The starting design is an 87-residue, largely helical minibinder with no reliably predicted position on its target, the bacterial BzdV protein. All structures and binding effects here come from computer modelling, not measurement.

Target sequence: MGFRGPLVQIQSSRPEKLLKWTEENIQIVPESEGVYQLRDAHKQIFSIKGVINMKESLLEAFEENEKVAWFEYEEDQFYSKRESELIQQYLQVHGEMPGGGEDELDDLF

Starting binder: MSEKEKRKRLIEILKLMSFKRRAIEEMIKKRAVYDVNPDDPETLFNFIQEFIIERAFEKGKPKKLKKYLKELRKNFKKYLKLKKALQ

The predicted pose of the binder on its target:
């Protein structure tokens, strides 16, 4: 019989949900459909992406992106819909899209 | 729909296209935007494209126009993906 009593999280409250941006942690990510969220050193979300292969996409980002400090992922075969849901939740809380800090259009306004 | 409801609808769409508050305010000030059907993304895109072209010349930055329009097209594709996924 499994232990389910007063199961306080043996580690942080959401195990493996928020992971340090290291190759070791990315290597445990499944090569499956799902969504991931990238956060900077202040733990602010700046990227939410649904992809066909989470590990492949994260490994590619690891080689290219200096800004990332934390990430989380979630397997989901309906990754496009899940990405949109997470983006809408972010928009409702913050009033702007993730990663909207600097883009090419900023100097027009 | 009422002008107030149309304004709210347009603001939400512009947010989904990654426009920031100041950009949205500048576009909403244009009276012509209220002649745009918010349920017709192509017409809205064309209005925004014309706005960006005019603004680029106004700000003395026509050389960056290609980059501005590339960013607009990227954001518009993301918006269409979000809209379809949430139906």

Each round mutates the reference, meaning the best binder so far.

## Round 1

Is this binder improved by E26S/K64R? It appears not; predicted binding is about the same. Removing a negative charge in helix 2 and exchanging basic residues in helix 5 leaves the binder's placement uncertain. The starting design remains the reference.

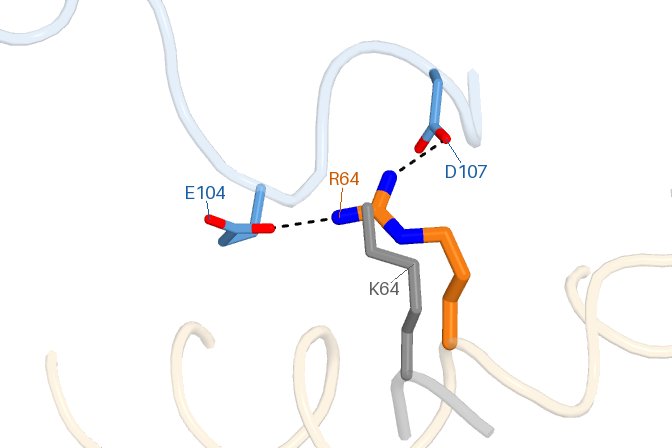
K64R near the target's Glu104 and Asp107, with the old side chain gray, the new one orange and target residues blue. In every panel, a dashed line is a polar contact in that particular model; some don't hold up in repeat predictions, and the text doesn't count them.

## Round 2

Is E12Y/L16P/K81R affinity-enhancing, affinity-reducing or affinity-neutral? Affinity-reducing, the model predicts. Proline may disrupt the binder's first helix, but there are no dependable contacts to explain the result.

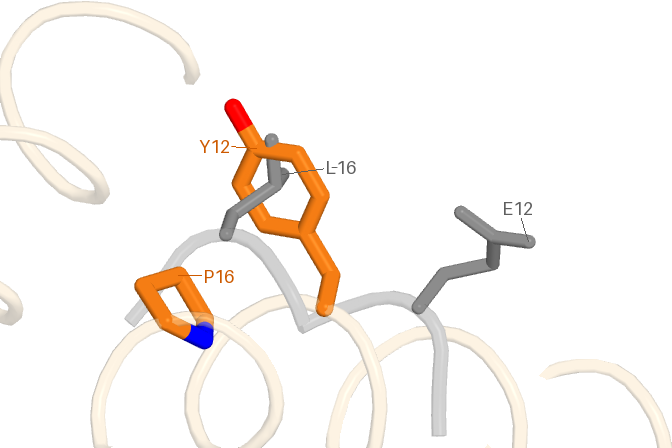
L16P and E12Y, with the old binder overlaid on the new pose and no target residue near enough to draw.

## Round 3

Would ordering K20L/Y68K give me a better binder than I have now? No, a worse one is predicted. A binder loop loses a charge and helix 5 loses an aromatic ring. Neither design docks convincingly, so the cause is unclear.

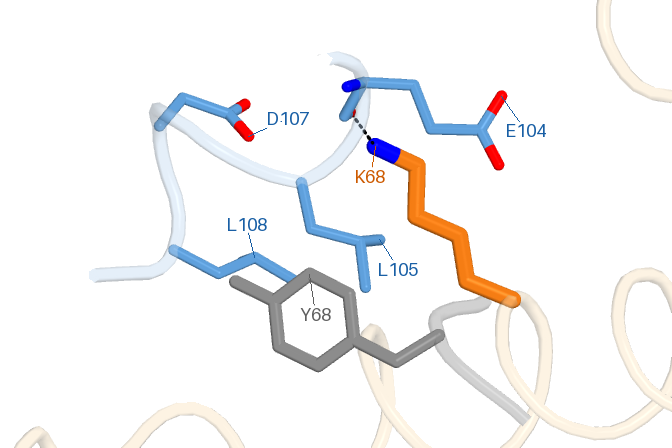
Y68K near the target's Glu104, Leu105, Asp107 and Leu108, with the old binder overlaid on the new pose.

## Round 4

Which word fits the L16E/K20L variant's binding: stronger or weaker? Weaker, by prediction. Both binder positions have now changed in two losing variants, hinting that Leu16 and Lys20 are useful, though no trustworthy contacts show why.

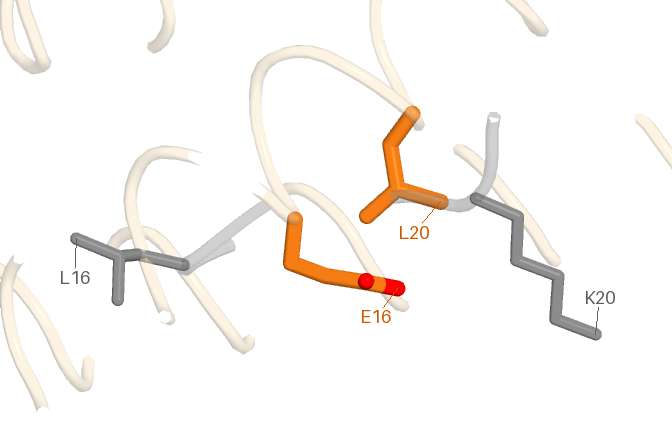
K20L and L16E, with the old binder overlaid on the new pose and no target residue within drawing range.

## Round 5

Is this binder improved by E71S/L82I? It appears so; predicted binding is far better, and this becomes the reference.

A defined interface emerges. In helix 5, the binder's Ser71 hydrogen-bonds to the target's Asp103 and rests against its Leu105, while the binder's Ile82 meets the target's Ile87. The old glutamate may have been repelled by this acidic stretch, where a small, neutral hydroxyl fits. Neither mutation is tested alone, so the credit cannot be divided.

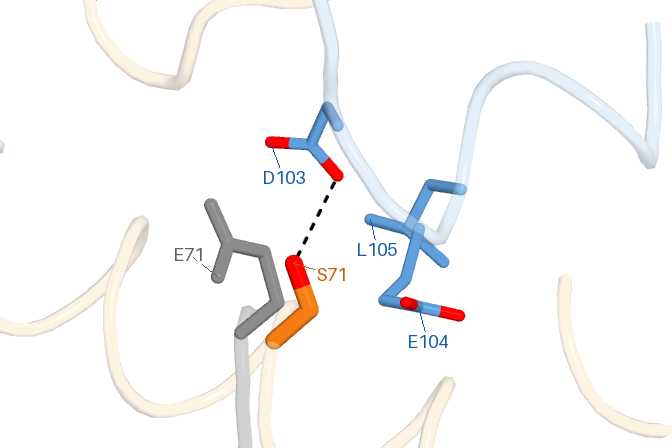
E71S beside the target's Asp103, Glu104 and Leu105.

## Round 6

Does L16I/K20Y enhance affinity, reduce it or leave it unchanged? It sharply reduces predicted affinity.

In the reference, Leu16 lies against the target's Leu91, and the binder's Lys20 forms a salt bridge with the target's Asp106 and a hydrogen bond to its Gly100 backbone. The variant has no settled placement. Tyrosine cannot replace the charge pair, and branched isoleucine may fit the helix less well.

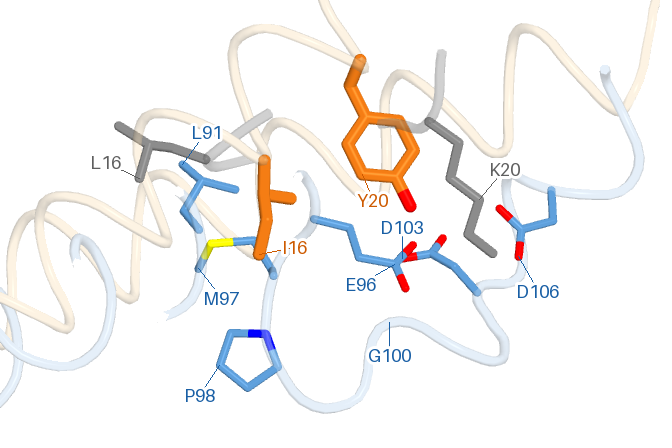
K20Y and L16I overlaid on the earlier pose, near target residues including Leu91, Gly100 and Asp106.

## Round 7

Would ordering R55M/L72W give me a better binder? No, it is expected to be far worse.

The binder's Arg55 lies along the target's Leu108 and hydrogen-bonds to its backbone, which a methionine side chain cannot do in the same way. The binder's Leu72 only grazes the target's Leu105, and tryptophan may crowd that spot. Either change could explain why the variant no longer docks reliably.

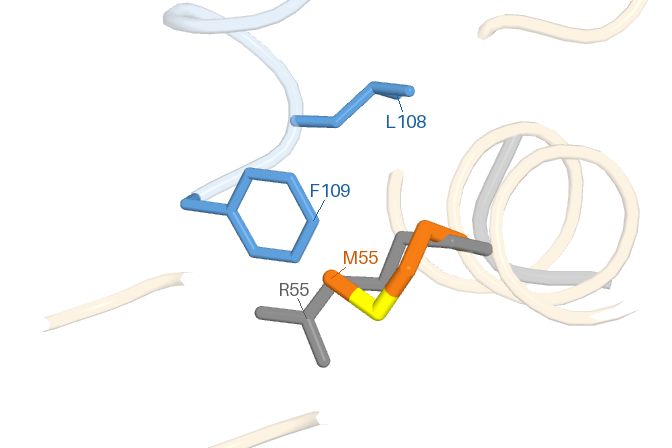
R55M overlaid on the earlier pose, beside the target's Leu108 and Phe109.

## Round 8

Is binding stronger or weaker with L16M/I52V/K61A? Far weaker, in the model.

The reference sets Leu16 against the target's Leu91 and nests its own Ile52 among the target's Leu105, Leu108 and Phe109. The binder's Lys61 holds the target's Asp107 by a salt bridge and a backbone hydrogen bond. The variant's position is uncertain, plausibly because valine fills less space and alanine carries no charge.

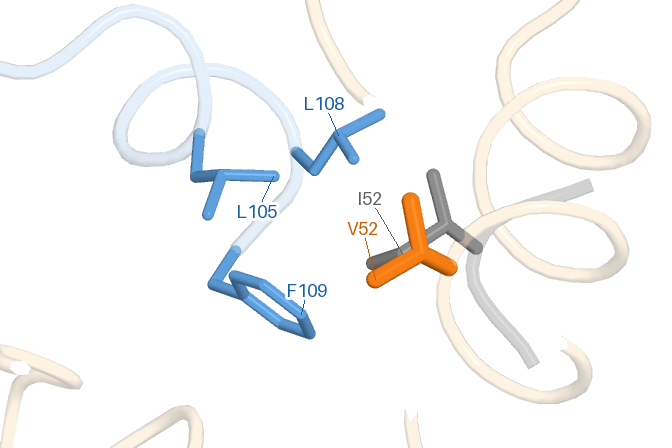
I52V among the target's Leu105, Leu108 and Phe109.

## Round 9

Is this binder improved by A56G/L72T? It appears not; predicted binding worsens.

The two positions still brush the target's Leu108 and Leu105, respectively. Elsewhere, the target's Phe109 trades the binder's Phe19 and Ile52 for its Arg22, Glu26 and Arg55, and the binder's Lys61 loses its backbone hydrogen bond to the target's Asp107. Glycine and threonine favor helices less, which may underlie this shift.

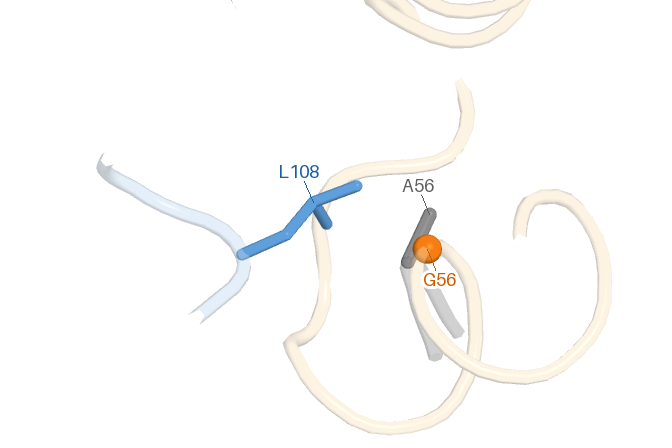
A56G beside the target's Leu108.

## Round 10

How would you categorize E12Y/R55K: affinity-enhancing, affinity-reducing or affinity-neutral? Affinity-enhancing, as computed, and both mutations join the reference.

The binder's Glu12 scarcely reaches the target's Leu91, whereas the new tyrosine leans on the target's Leu91 and Gln88 and hydrogen-bonds to the latter. The binder's Lys55 gives up arginine's hydrogen bond but contacts the target's Phe109 as well as Leu108. Broader packing may explain the gain. E12Y also appears in round 2, where proline may mask any benefit.

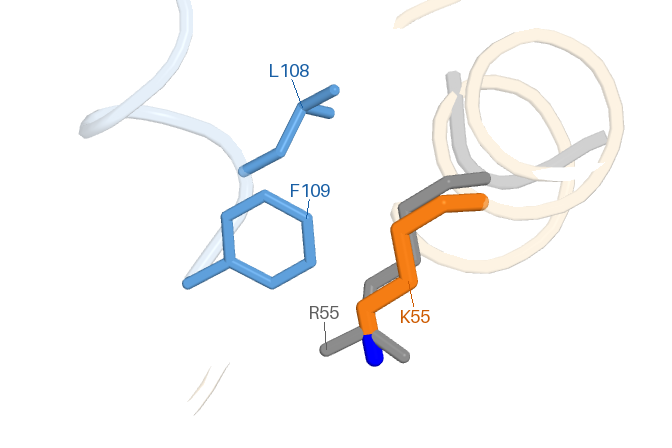
R55K beside the target's Leu108 and Phe109.

## Round 11

Would K61F/K64Y/Y68H be a better binder to order? No, the prediction is much worse.

All three original residues engage the target's Asp107: the lysines through salt bridges, the tyrosine through a hydrogen bond. That ring also covers the target's Glu104, Leu105 and Leu108. The variant finds no clear binding arrangement, probably because this network is dismantled.

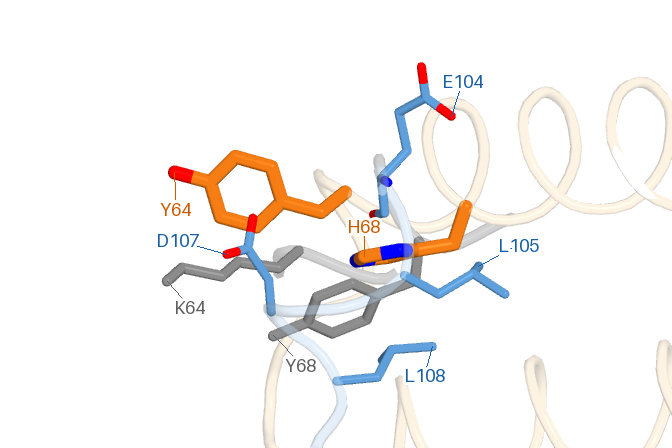
Y68H and K64Y near the target's Glu104, Leu105, Asp107 and Leu108.

## Round 12

Stronger or weaker: which describes binding with K8E/S18G? Much weaker, according to the model.

The binder's Lys8 has no lasting target contact, and its Ser18 only skims the target's Met97 and Asp103, so contacts do little to explain why docking becomes uncertain. Glycine might loosen the binder loop that carries Lys20.

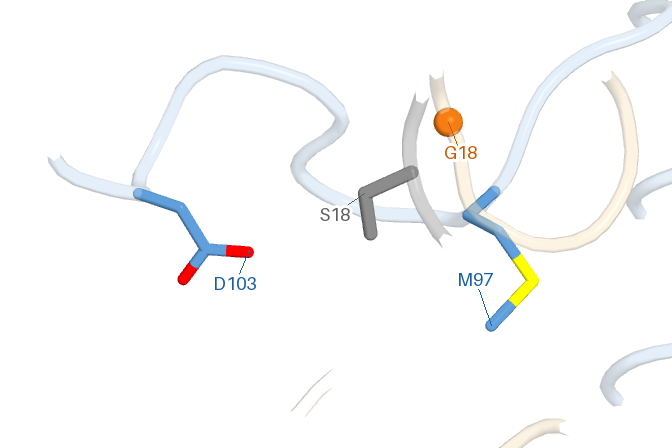
S18G near the target's Met97 and Asp103.

## Round 13

Is this binder improved by K78E/K81R/L86S? It appears so; modelled binding improves, giving a new reference.

The binder's Arg81 turns a glancing contact with the target's Glu83 into a salt bridge, perhaps through its longer reach. K78E gives up packing against the target's Met97, and L86S trades packing against its Ser84 and Glu85 for light contact with its Ser84 and Gln88. Meanwhile, the binder's Ile82 gains contacts with those last two, including a backbone hydrogen bond to the serine. The end of helix 5 may be seating more closely.

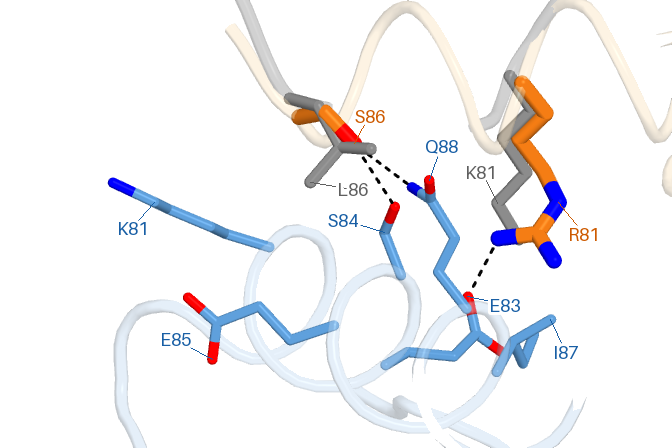
L86S and K81R near target residues including Glu83, Ser84, Glu85 and Gln88.

## Round 14

Is F19Y/E26T affinity-enhancing, affinity-reducing or affinity-neutral? Strongly affinity-reducing, by prediction.

The two positions keep their respective target partners, Leu105 and Phe109. Elsewhere, despite some new contacts, the binder loses the salt bridge from Lys20 to the target's Asp106, and its Ile52 and Lys61 stop packing against the target's Leu108 and Asp107. These indirect losses may contribute to the drop.

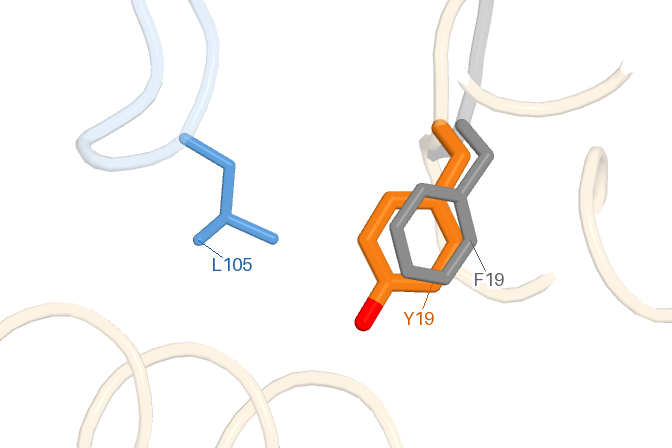
F19Y beside the target's Leu105.

## Round 15

Would ordering I52A/K59M improve on the binder I have? No, a far worse one is expected.

The reference's Ile52 contacts the target's Leu105, Leu108 and Phe109, and the binder's Lys59 also lies against the target's Leu108. The variant cannot be placed with confidence. As in round 8, shrinking Ile52 may leave a hydrophobic gap, though neither round isolates it.

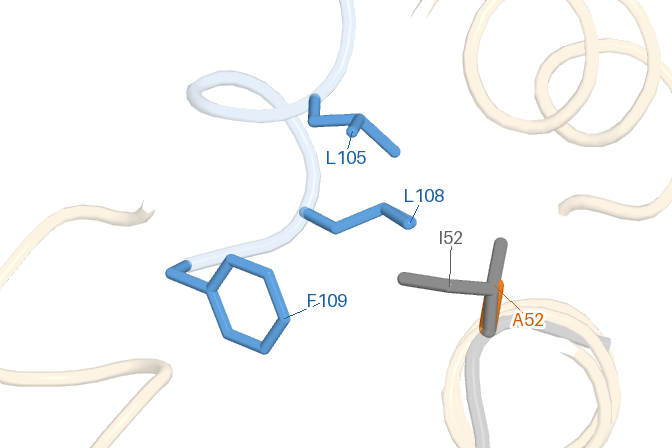
I52A overlaid on the earlier pose, among the target's Leu105, Leu108 and Phe109.

## Round 16

Does K4E/K66E/K83I make binding stronger or weaker? Stronger, the model predicts, and it becomes the reference.

None of the three lysines contacts the target consistently. Afterwards, only the binder's Ile83 reaches it, brushing the target's Gln88. The contacts leave this gain largely unexplained.

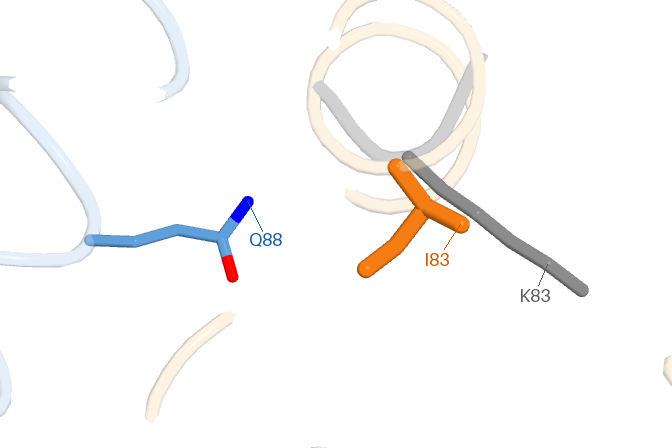
K83I beside the target's Gln88.

## What the target wants

The best design overall is the round 16 variant, K4E/E12Y/R55K/K66E/E71S/K78E/K81R/L82I/K83I/L86S. It has a confidently modelled interface and is predicted to bind far better than the start.

Final sequence: MSEEEKRKRLIYILKLMSFKRRAIEEMIKKRAVYDVNPDDPETLFNFIQEFIIEKAFEKGKPKKLEKYLKSLRKNFKEYLRIIKASQ

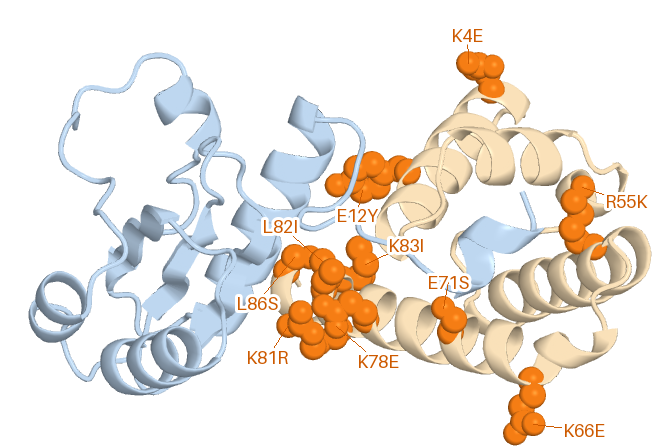
The final complex, with the target pale blue, the binder pale orange and side chains that differ from the start as orange spheres.

The predictions favor a binder that matches both the acidic and the hydrophobic side chains from the target's Asp103 to Phe109. The acids suit positive charges at binder positions 20, 61 and 64, and neutral hydrogen-bonding partners at Tyr68, Ser71 and Asn75. The hydrophobic residues suit the binder's Phe19, Phe51, Ile52, the Tyr68 ring and the long chain of Lys55.

Along the target helix bearing Glu83 to Leu91, the predictions favor a binder with Tyr12 for packing and hydrogen bonding, hydrophobic Leu16 and Ile82, and Arg81 for a salt bridge.

They disfavor variants that remove the binder's salt-bridging lysines, shrink Ile52, replace Leu16, Leu72 or Tyr68, or introduce proline or glycine near the interface. An acid at position 71 also looks best avoided. Because every round combines mutations, these preferences for single positions remain inferences.